Researcher: The target is the DNA-binding protein H-NS-like C-terminal domain-containing protein from Burkholderiaceae.

Target sequence: MSESDSAKLAAVAWIREQMDRHALTFDDLVEAGCFDKVATASSGAEEPAPSPATGAAPKPAGARPLYRNAMGQSWDGQGEYPDWLQRAVNAGQSIEFFRVD

Starting minibinder: SMMAVIIKIFFLFILLYLAMNGSKEALRMLKMNYRMLRRYVKRMIKRDPSLSKKTKRRLRRIVRLLKRMVRKLKKGKLSPADLIKEGNKVMANV

Folding the sequences together gives this model.
């Protein structure tokens, strides 16, 4: 058994111990979507093509929250989630993680 | 929330471990998720009035320590023992 292998095992055991102290397991991270392929084509579903031009006059958006991802895509918090945000939520991430304002 | 921060911290520890073992995908994910956590923490500090000065200080320190670990990893200077040592410093602020 090499020192490198022993040190690697110790690091994994340390991570597990810290998670146990917070009542978390690796399965909890999996269920939260940390290991999901966020770029997987969940956006491959056919776009609905509604024409929402019927419309209630929307209120001016001066106080609406703004959400933004690391790629620079943004959303004003109105309507359905954009594809990038829906993928992140499907992967178990909180939408509050993307909030910028 | 603090729970979201804690979950992401553990994910970053796993990514650090995988990236130090040679995973290029883990390295990409590490850098991206670190930046997302940094932004989230910055927003929490700025906009959550219920956070004490002590909690804000701890959050800033967590981000600094994680940045240092990422930087050491990118330079090939983060060993499994370093992960434990620096990780204990991170968890002391959680």
């Amino acid at each position: 058994m090499s020192e490198s292998d022993s040190a690697k095992l110790a690091a994994v055991a340390w991570i597990r111990e810290q998670m146990d102290r917070h009542a978390l397991t690796f399965d909890d991270l999996v269920e939260a979507g940390c290991f999901d392929k966020v770029a997987t084509a969940s956006s491959g579903a056919e776009e609905p093509a509604p024409s929402p031009a019927t419309g209630a006059a929307p209120k001016p958006a001066g106080a609406r929250p703004l959400y933004r991802n690391a790629m620079g895509q943004s959303w004003d918090g109105q309507g359905e989630y954009p594809d990038w945000l829906q993928r992140a939520v499907n992967a178990g991430q909180s939408i509050e993680f993307f909030r910028v304002d | 929330s603090m729970m979201a921060v804690i979950i992401k911290i553990f994910f970053l520890f796993i990514l650090l471990y995988l990236a130090m073992n040679g995973s290029k995908e883990a390295l990409r994910m590490l850098k991206m998720n670190y930046r997302m956590l940094r932004r989230y923490v910055k927003r929490m500090i700025k906009r959550d009035p219920s956070l004490s000065k002590k909690t804000k200080r701890r959050l800033r320190r967590i981000v600094r320590l994680l940045k240092r670990m990422v930087r050491k990893l990118k330079k090939g200077k983060l060993s499994p023992a370093d992960l434990i040592k620096e990780g204990n410093k991170v968890m002391a602020n959680v």

Modeller: All structures and outcomes here are computed, not measured in experiments.

Researcher: Binder Met91, in helix 4, rests against target Trp14 and Gln18. What's the predicted binding outcome of Met91Asn?

Modeller: A reduction, with no reliable pose. Short, polar asparagine probably covers the tryptophan less well. The starting design remains the reference.

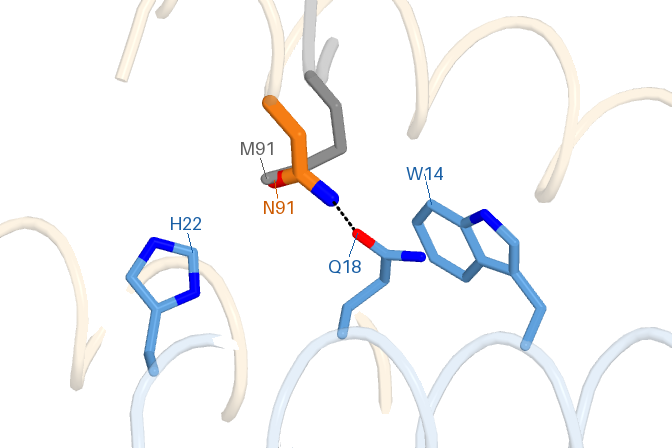
Met91Asn near target Trp14, Gln18 and His22, with the old side chain gray, the new one orange and target residues blue. In every panel, a dashed line is a polar contact in that particular model; the description keeps to bonds found in a majority of the models.

Researcher: Glu86, in the same helix, makes no lasting target contact. Would Glu86Asp hurt binding?

Modeller: No, likely no real effect in the prediction. Aspartate keeps the charge and also stays clear of the target.

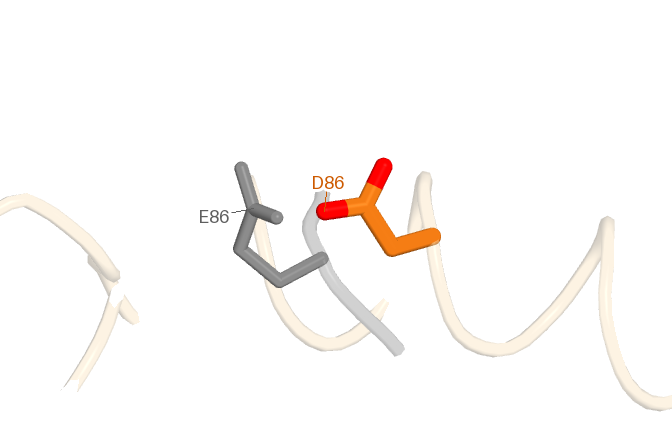
Glu86Asp, with no target residue close enough to draw.

Researcher: Pro80, also in helix 4, touches target Ala7 and Lys8. Which should bind more tightly, the Pro80His variant or the reference?

Modeller: Neither; they look equivalent in the model. Histidine keeps those contacts and reaches target Ala11, to no apparent benefit.

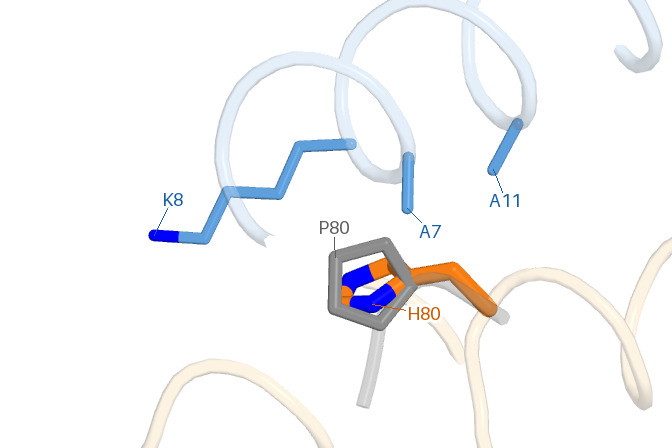
Pro80His beside target Ala7, Lys8 and Ala11.

Researcher: Binder Lys8, in helix 1, lies against target Phe97, while Lys31, in helix 2, has no stable contact. Would binding be better or worse after Lys8Arg + Lys31Glu?

Modeller: Better, by prediction, so this becomes the reference. Arg8 keeps target Phe97, adds Cys34, and hydrogen-bonds to Gln93 and the Ala32 backbone. Glu31 stays off the interface. Binder Met3 and Ala4 gain contacts, while Val94 loses one. Arginine's broad hydrogen-bonding tip may help, but the two mutations' effects can't be separated.

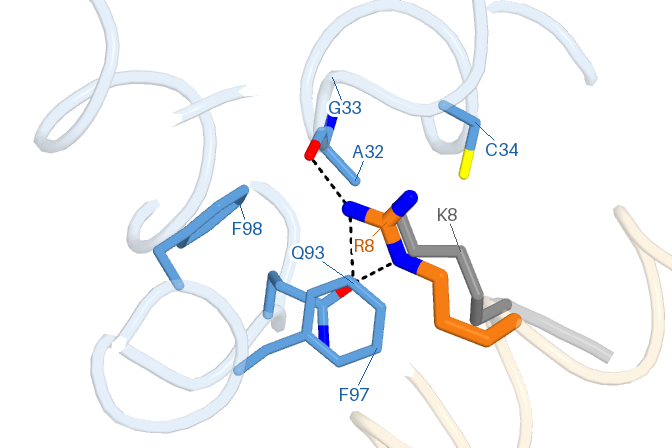
Lys8Arg among target Ala32, Cys34, Gln93 and Phe97.

Researcher: Tyr17, in helix 1, meets target Lys8, Ala11 and Val12. What does Tyr17Phe do to predicted binding?

Modeller: No meaningful shift. Phenylalanine touches the same residues, suggesting the hydroxyl is dispensable.

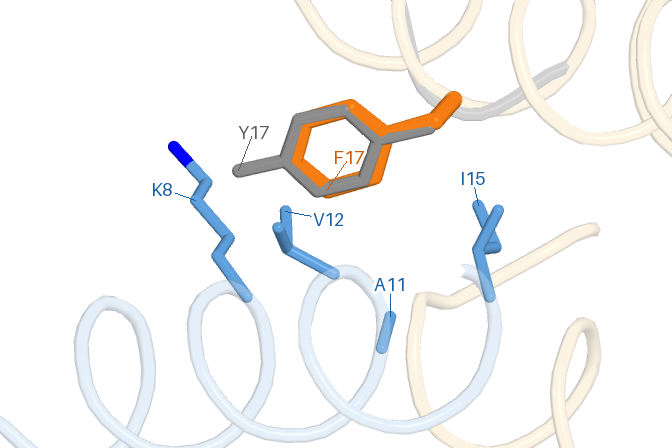
Tyr17Phe against target Lys8, Ala11 and Val12.

Researcher: Arg39, in helix 2, hydrogen-bonds to the backbone of target Arg99. Would Arg39Ser hurt?

Modeller: No, little change is predicted. Serine loses that contact, so the bond probably contributes little.

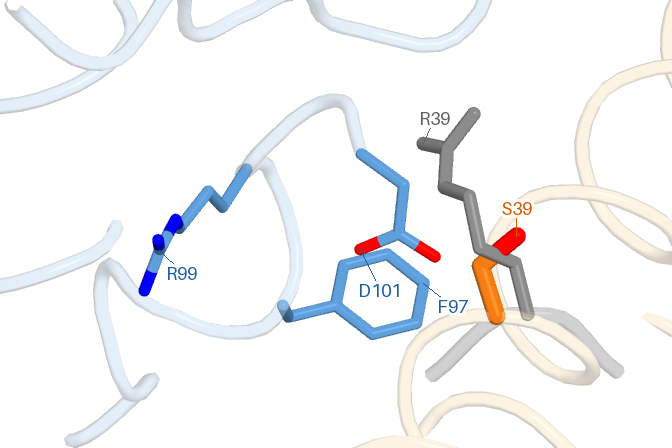
Arg39Ser near target Phe97, Arg99 and Asp101.

Researcher: Phe10, in helix 1, nestles among target Gln18, Met19, His22 and Leu24. Which binds more tightly in the model, Phe10Tyr or the reference?

Modeller: The reference does. Tyrosine keeps those neighbours and hydrogen-bonds to target His22 and the Gln18 backbone, while binder Met3 leaves target Leu24. The hydroxyl may crowd the site, or shed its water at a cost the bonds don't repay.

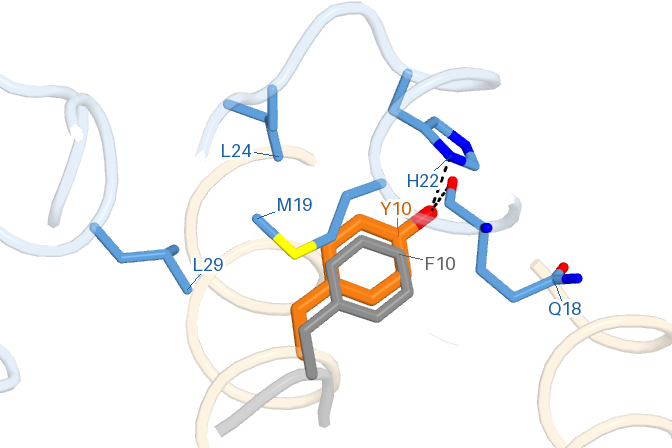
Phe10Tyr among target Gln18, Met19, His22 and Leu24.

Researcher: Phe13, a turn along, lies on target Trp14 and Ile15. Better or worse after Phe13Ile?

Modeller: Worse, the prediction says. Isoleucine touches both, but perhaps covers them less fully than a flat ring. Binder Met3 also loses target Leu24, and Arg8 loses its bond to target Ala32.

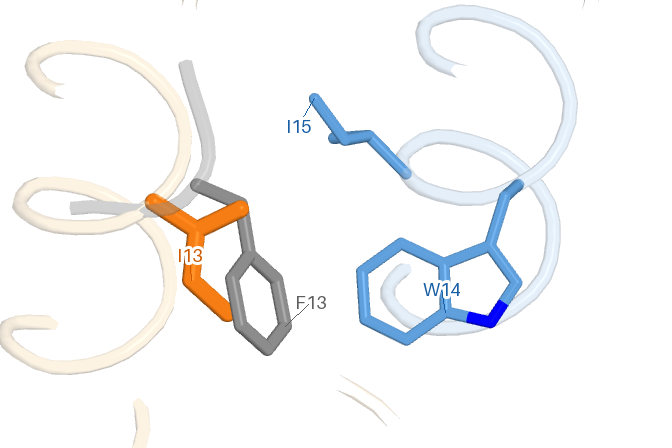
Phe13Ile against target Trp14 and Ile15.

Researcher: In helix 4, Ile84 contacts target Ala10, Ala11 and Trp14, and Gly87 just grazes that tryptophan. What's the outcome of Ile84Phe + Gly87Pro?

Modeller: A large predicted reduction, with no dependable pose. Phenylalanine could be too bulky, and proline could break the helix; either or both may be responsible.

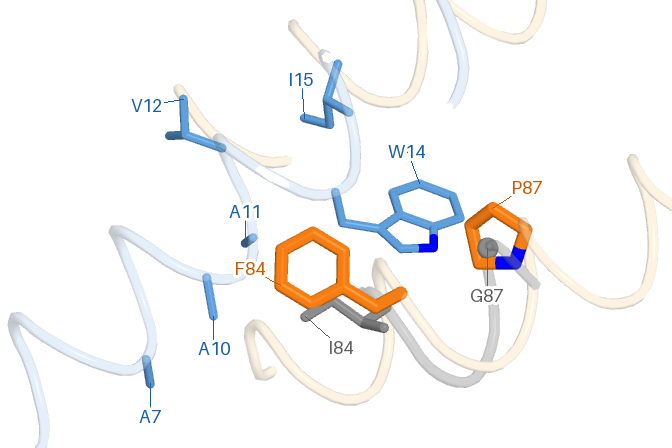
Ile84Phe + Gly87Pro laid onto the reference pose, near target Ala10, Ala11 and Trp14.

Researcher: Back to Phe10, amid target Gln18, Met19, His22 and Leu24. Would Phe10His hurt?

Modeller: No, the modelled binding is similar. Histidine keeps those contacts and hydrogen-bonds to the target's Gln18 backbone, though binder Met3 and Ile7 lose target Leu24. Since this polar ring is tolerated, tyrosine's problem may be its length.

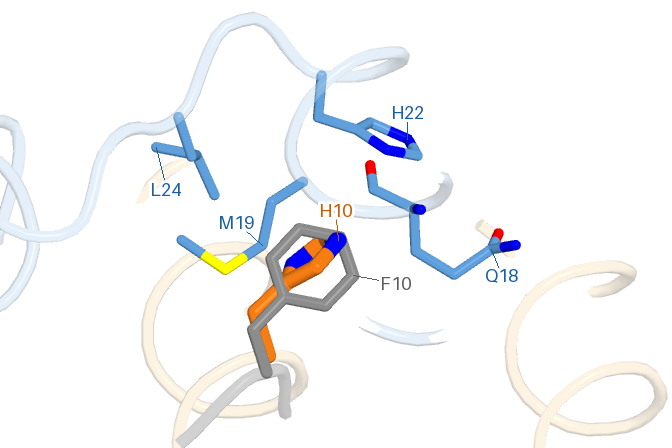
Phe10His among target Gln18, Met19, His22 and Leu24.

Researcher: Arg8 hydrogen-bonds to target Gln93 and the Ala32 backbone, and touches Cys34 and Phe97. Which should bind more tightly, Arg8Phe or the reference?

Modeller: The reference, by a wide predicted margin. The variant has no trustworthy pose. A rigid, wide ring may not fit where flexible lysine and arginine do.

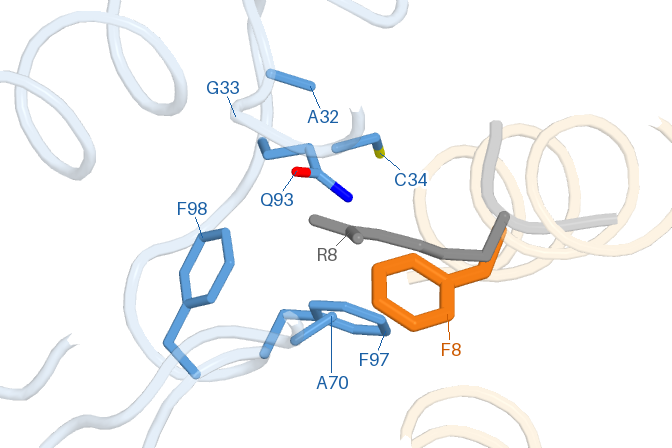
Arg8Phe near target Ala32, Cys34, Gln93 and Phe97.

Researcher: Ala4, early in helix 1, touches target Gln93 and Ser94, its backbone hydrogen-bonding to Gln93. Better or worse after Ala4Pro?

Modeller: Better in the prediction, making this the reference. The contacts are unchanged, so they don't explain it. Proline often suits a helix's first turn and might steady this end.

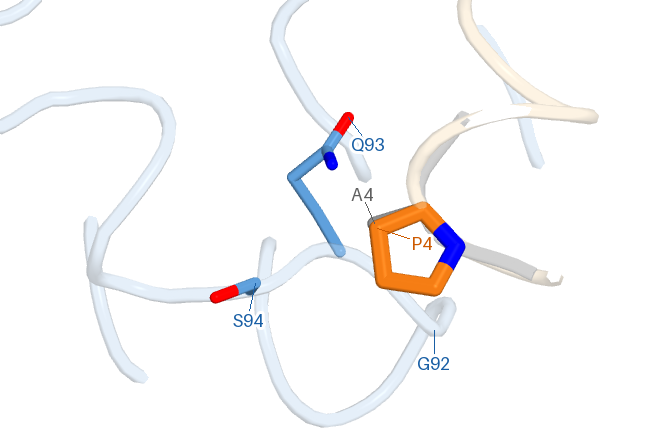
Ala4Pro beside target Gly92, Gln93 and Ser94.

Researcher: Phe11, in helix 1, presses on target Leu29, Cys34 and Phe35, and Gly87 skims target Trp14. What's the outcome of Phe11Trp + Gly87Arg?

Modeller: A large drop in predicted binding. Trp11 loses target Leu29, keeps Cys34 and Phe35, and hydrogen-bonds to the Cys34 backbone. Arg87 leans on target Trp14. Among other shifts, binder Asn21 loses its bond to target Lys8. Added bulk at either position may disturb the fit.

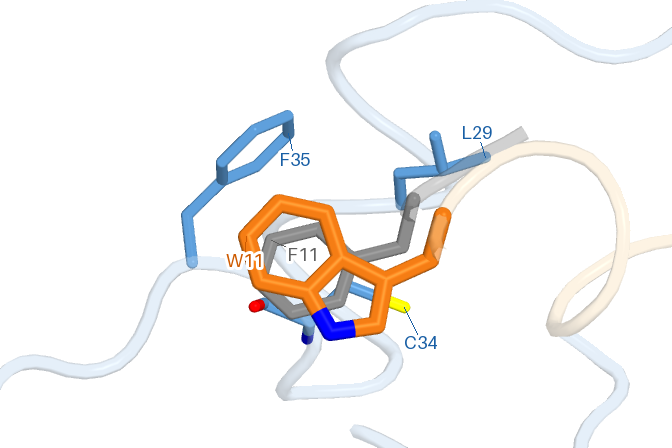
Phe11Trp beside target Leu29, Cys34 and Phe35.

Researcher: Arg8 still bonds to target Ala32 and Gln93 and touches Cys34 and Phe97. Would Arg8Ala hurt?

Modeller: No, no real effect is predicted. Alanine keeps only target Phe97. Other contacts rearrange, with binder Ile14 gaining target Phe35 and binder Pro4 losing its packing against target Gln93. Arginine's bonds seem dispensable, so phenylalanine's trouble is more likely its shape.

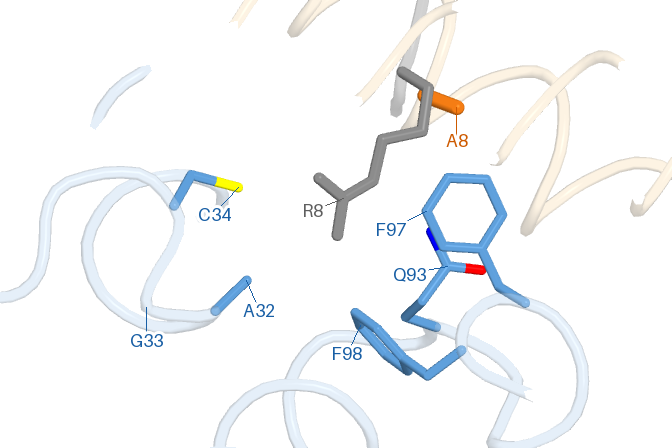
Arg8Ala near target Ala32, Cys34, Gln93 and Phe97.

Researcher: Take Phe11 alone, against target Leu29, Cys34 and Phe35. Which should bind more tightly, Phe11Ala or the reference?

Modeller: The Phe11Ala variant, by a large predicted margin, and it becomes the reference. Alanine touches only target Cys34, but binder Ile14, Leu15 and Met29 now all meet target Phe35, while binder Met3 leaves target Gly92. Removing the ring seems to let Phe35 settle into a hydrophobic pocket on the binder.

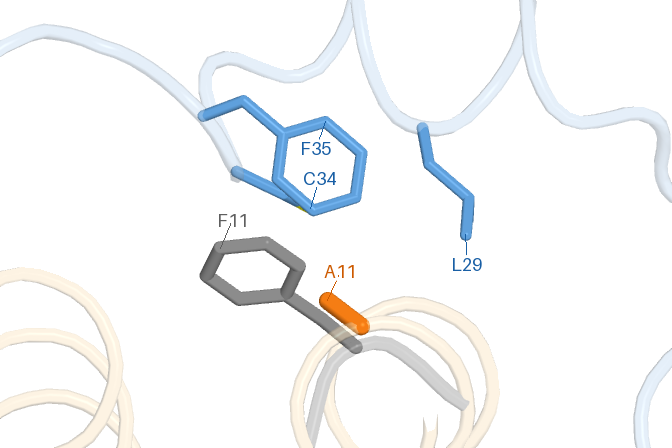
Phe11Ala beside target Leu29, Cys34 and Phe35.

Researcher: Tyr17 covers target Lys8, Ala11 and Val12. Better or worse after Tyr17Glu?

Modeller: Much worse, according to the model. Glutamate keeps only target Val12, the pose shifts, and binder Pro4 and Ile7 lose contacts around target Gly92 to Ser94. Despite the nearby lysine, this patch apparently prefers a nonpolar ring to a negative charge.

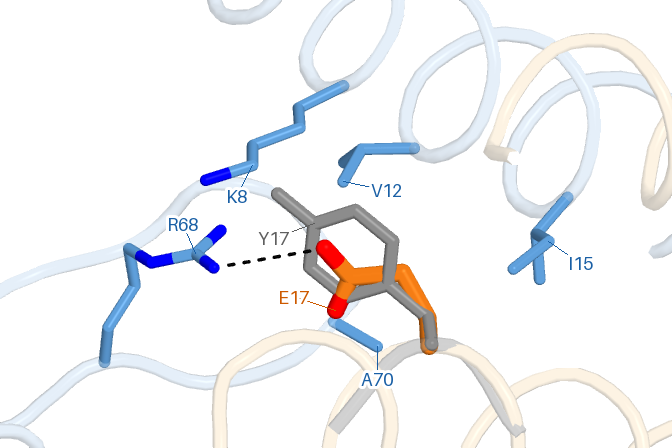
Tyr17Glu with the old binder laid onto the new pose, near target Lys8, Val12 and Ile15.

Researcher: Which design comes out best overall?

Modeller: The one carrying Ala4Pro + Lys8Arg + Phe11Ala + Lys31Glu. It is predicted to bind far better than the start, with a confidently modelled interface.

Final sequence: SMMPVIIRIFALFILLYLAMNGSKEALRMLEMNYRMLRRYVKRMIKRDPSLSKKTKRRLRRIVRLLKRMVRKLKKGKLSPADLIKEGNKVMANV

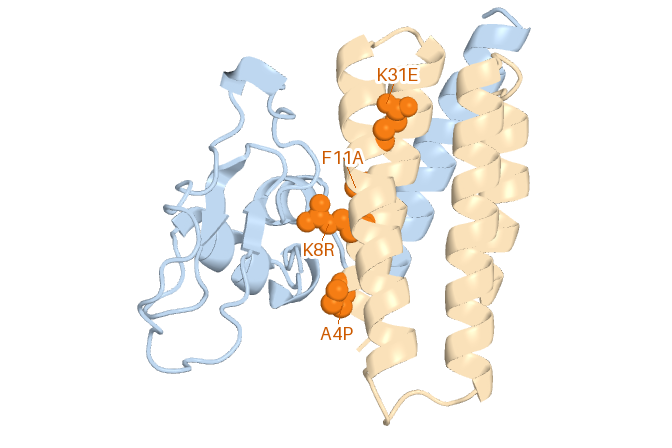
The final complex, with the target pale blue, the binder pale orange and side chains differing from the start as orange spheres.

Researcher: What does this target want from a binder?

Modeller: The predictions favor a close, mostly hydrophobic fit, led by binder helix 1. They favor proline at 4, phenylalanine or histidine at 10, phenylalanine at 13 against target Trp14 and Ile15, and tyrosine or phenylalanine at 17. Small alanine at 11 appears to leave room for target Phe35 among binder Ile14, Leu15 and Met29. Position 8 accepts arginine or alanine.

In helix 4, Met91 is favored over asparagine, and it joins Leu83, Ile84 and Asn88 around target Trp14. In helix 2, Met36, Leu37 and Tyr40 cover target Phe97, though their importance is untested. Binder positions 39, 80 and 86 tolerate the substitutions tried.

The predictions argue against phenylalanine at 8 or 11, tyrosine at 10, isoleucine at 13 and glutamate at 17, and against both paired mutations that replace Gly87. Extra hydrogen bonds don't reliably improve predicted binding; the shape of the fit seems to matter more.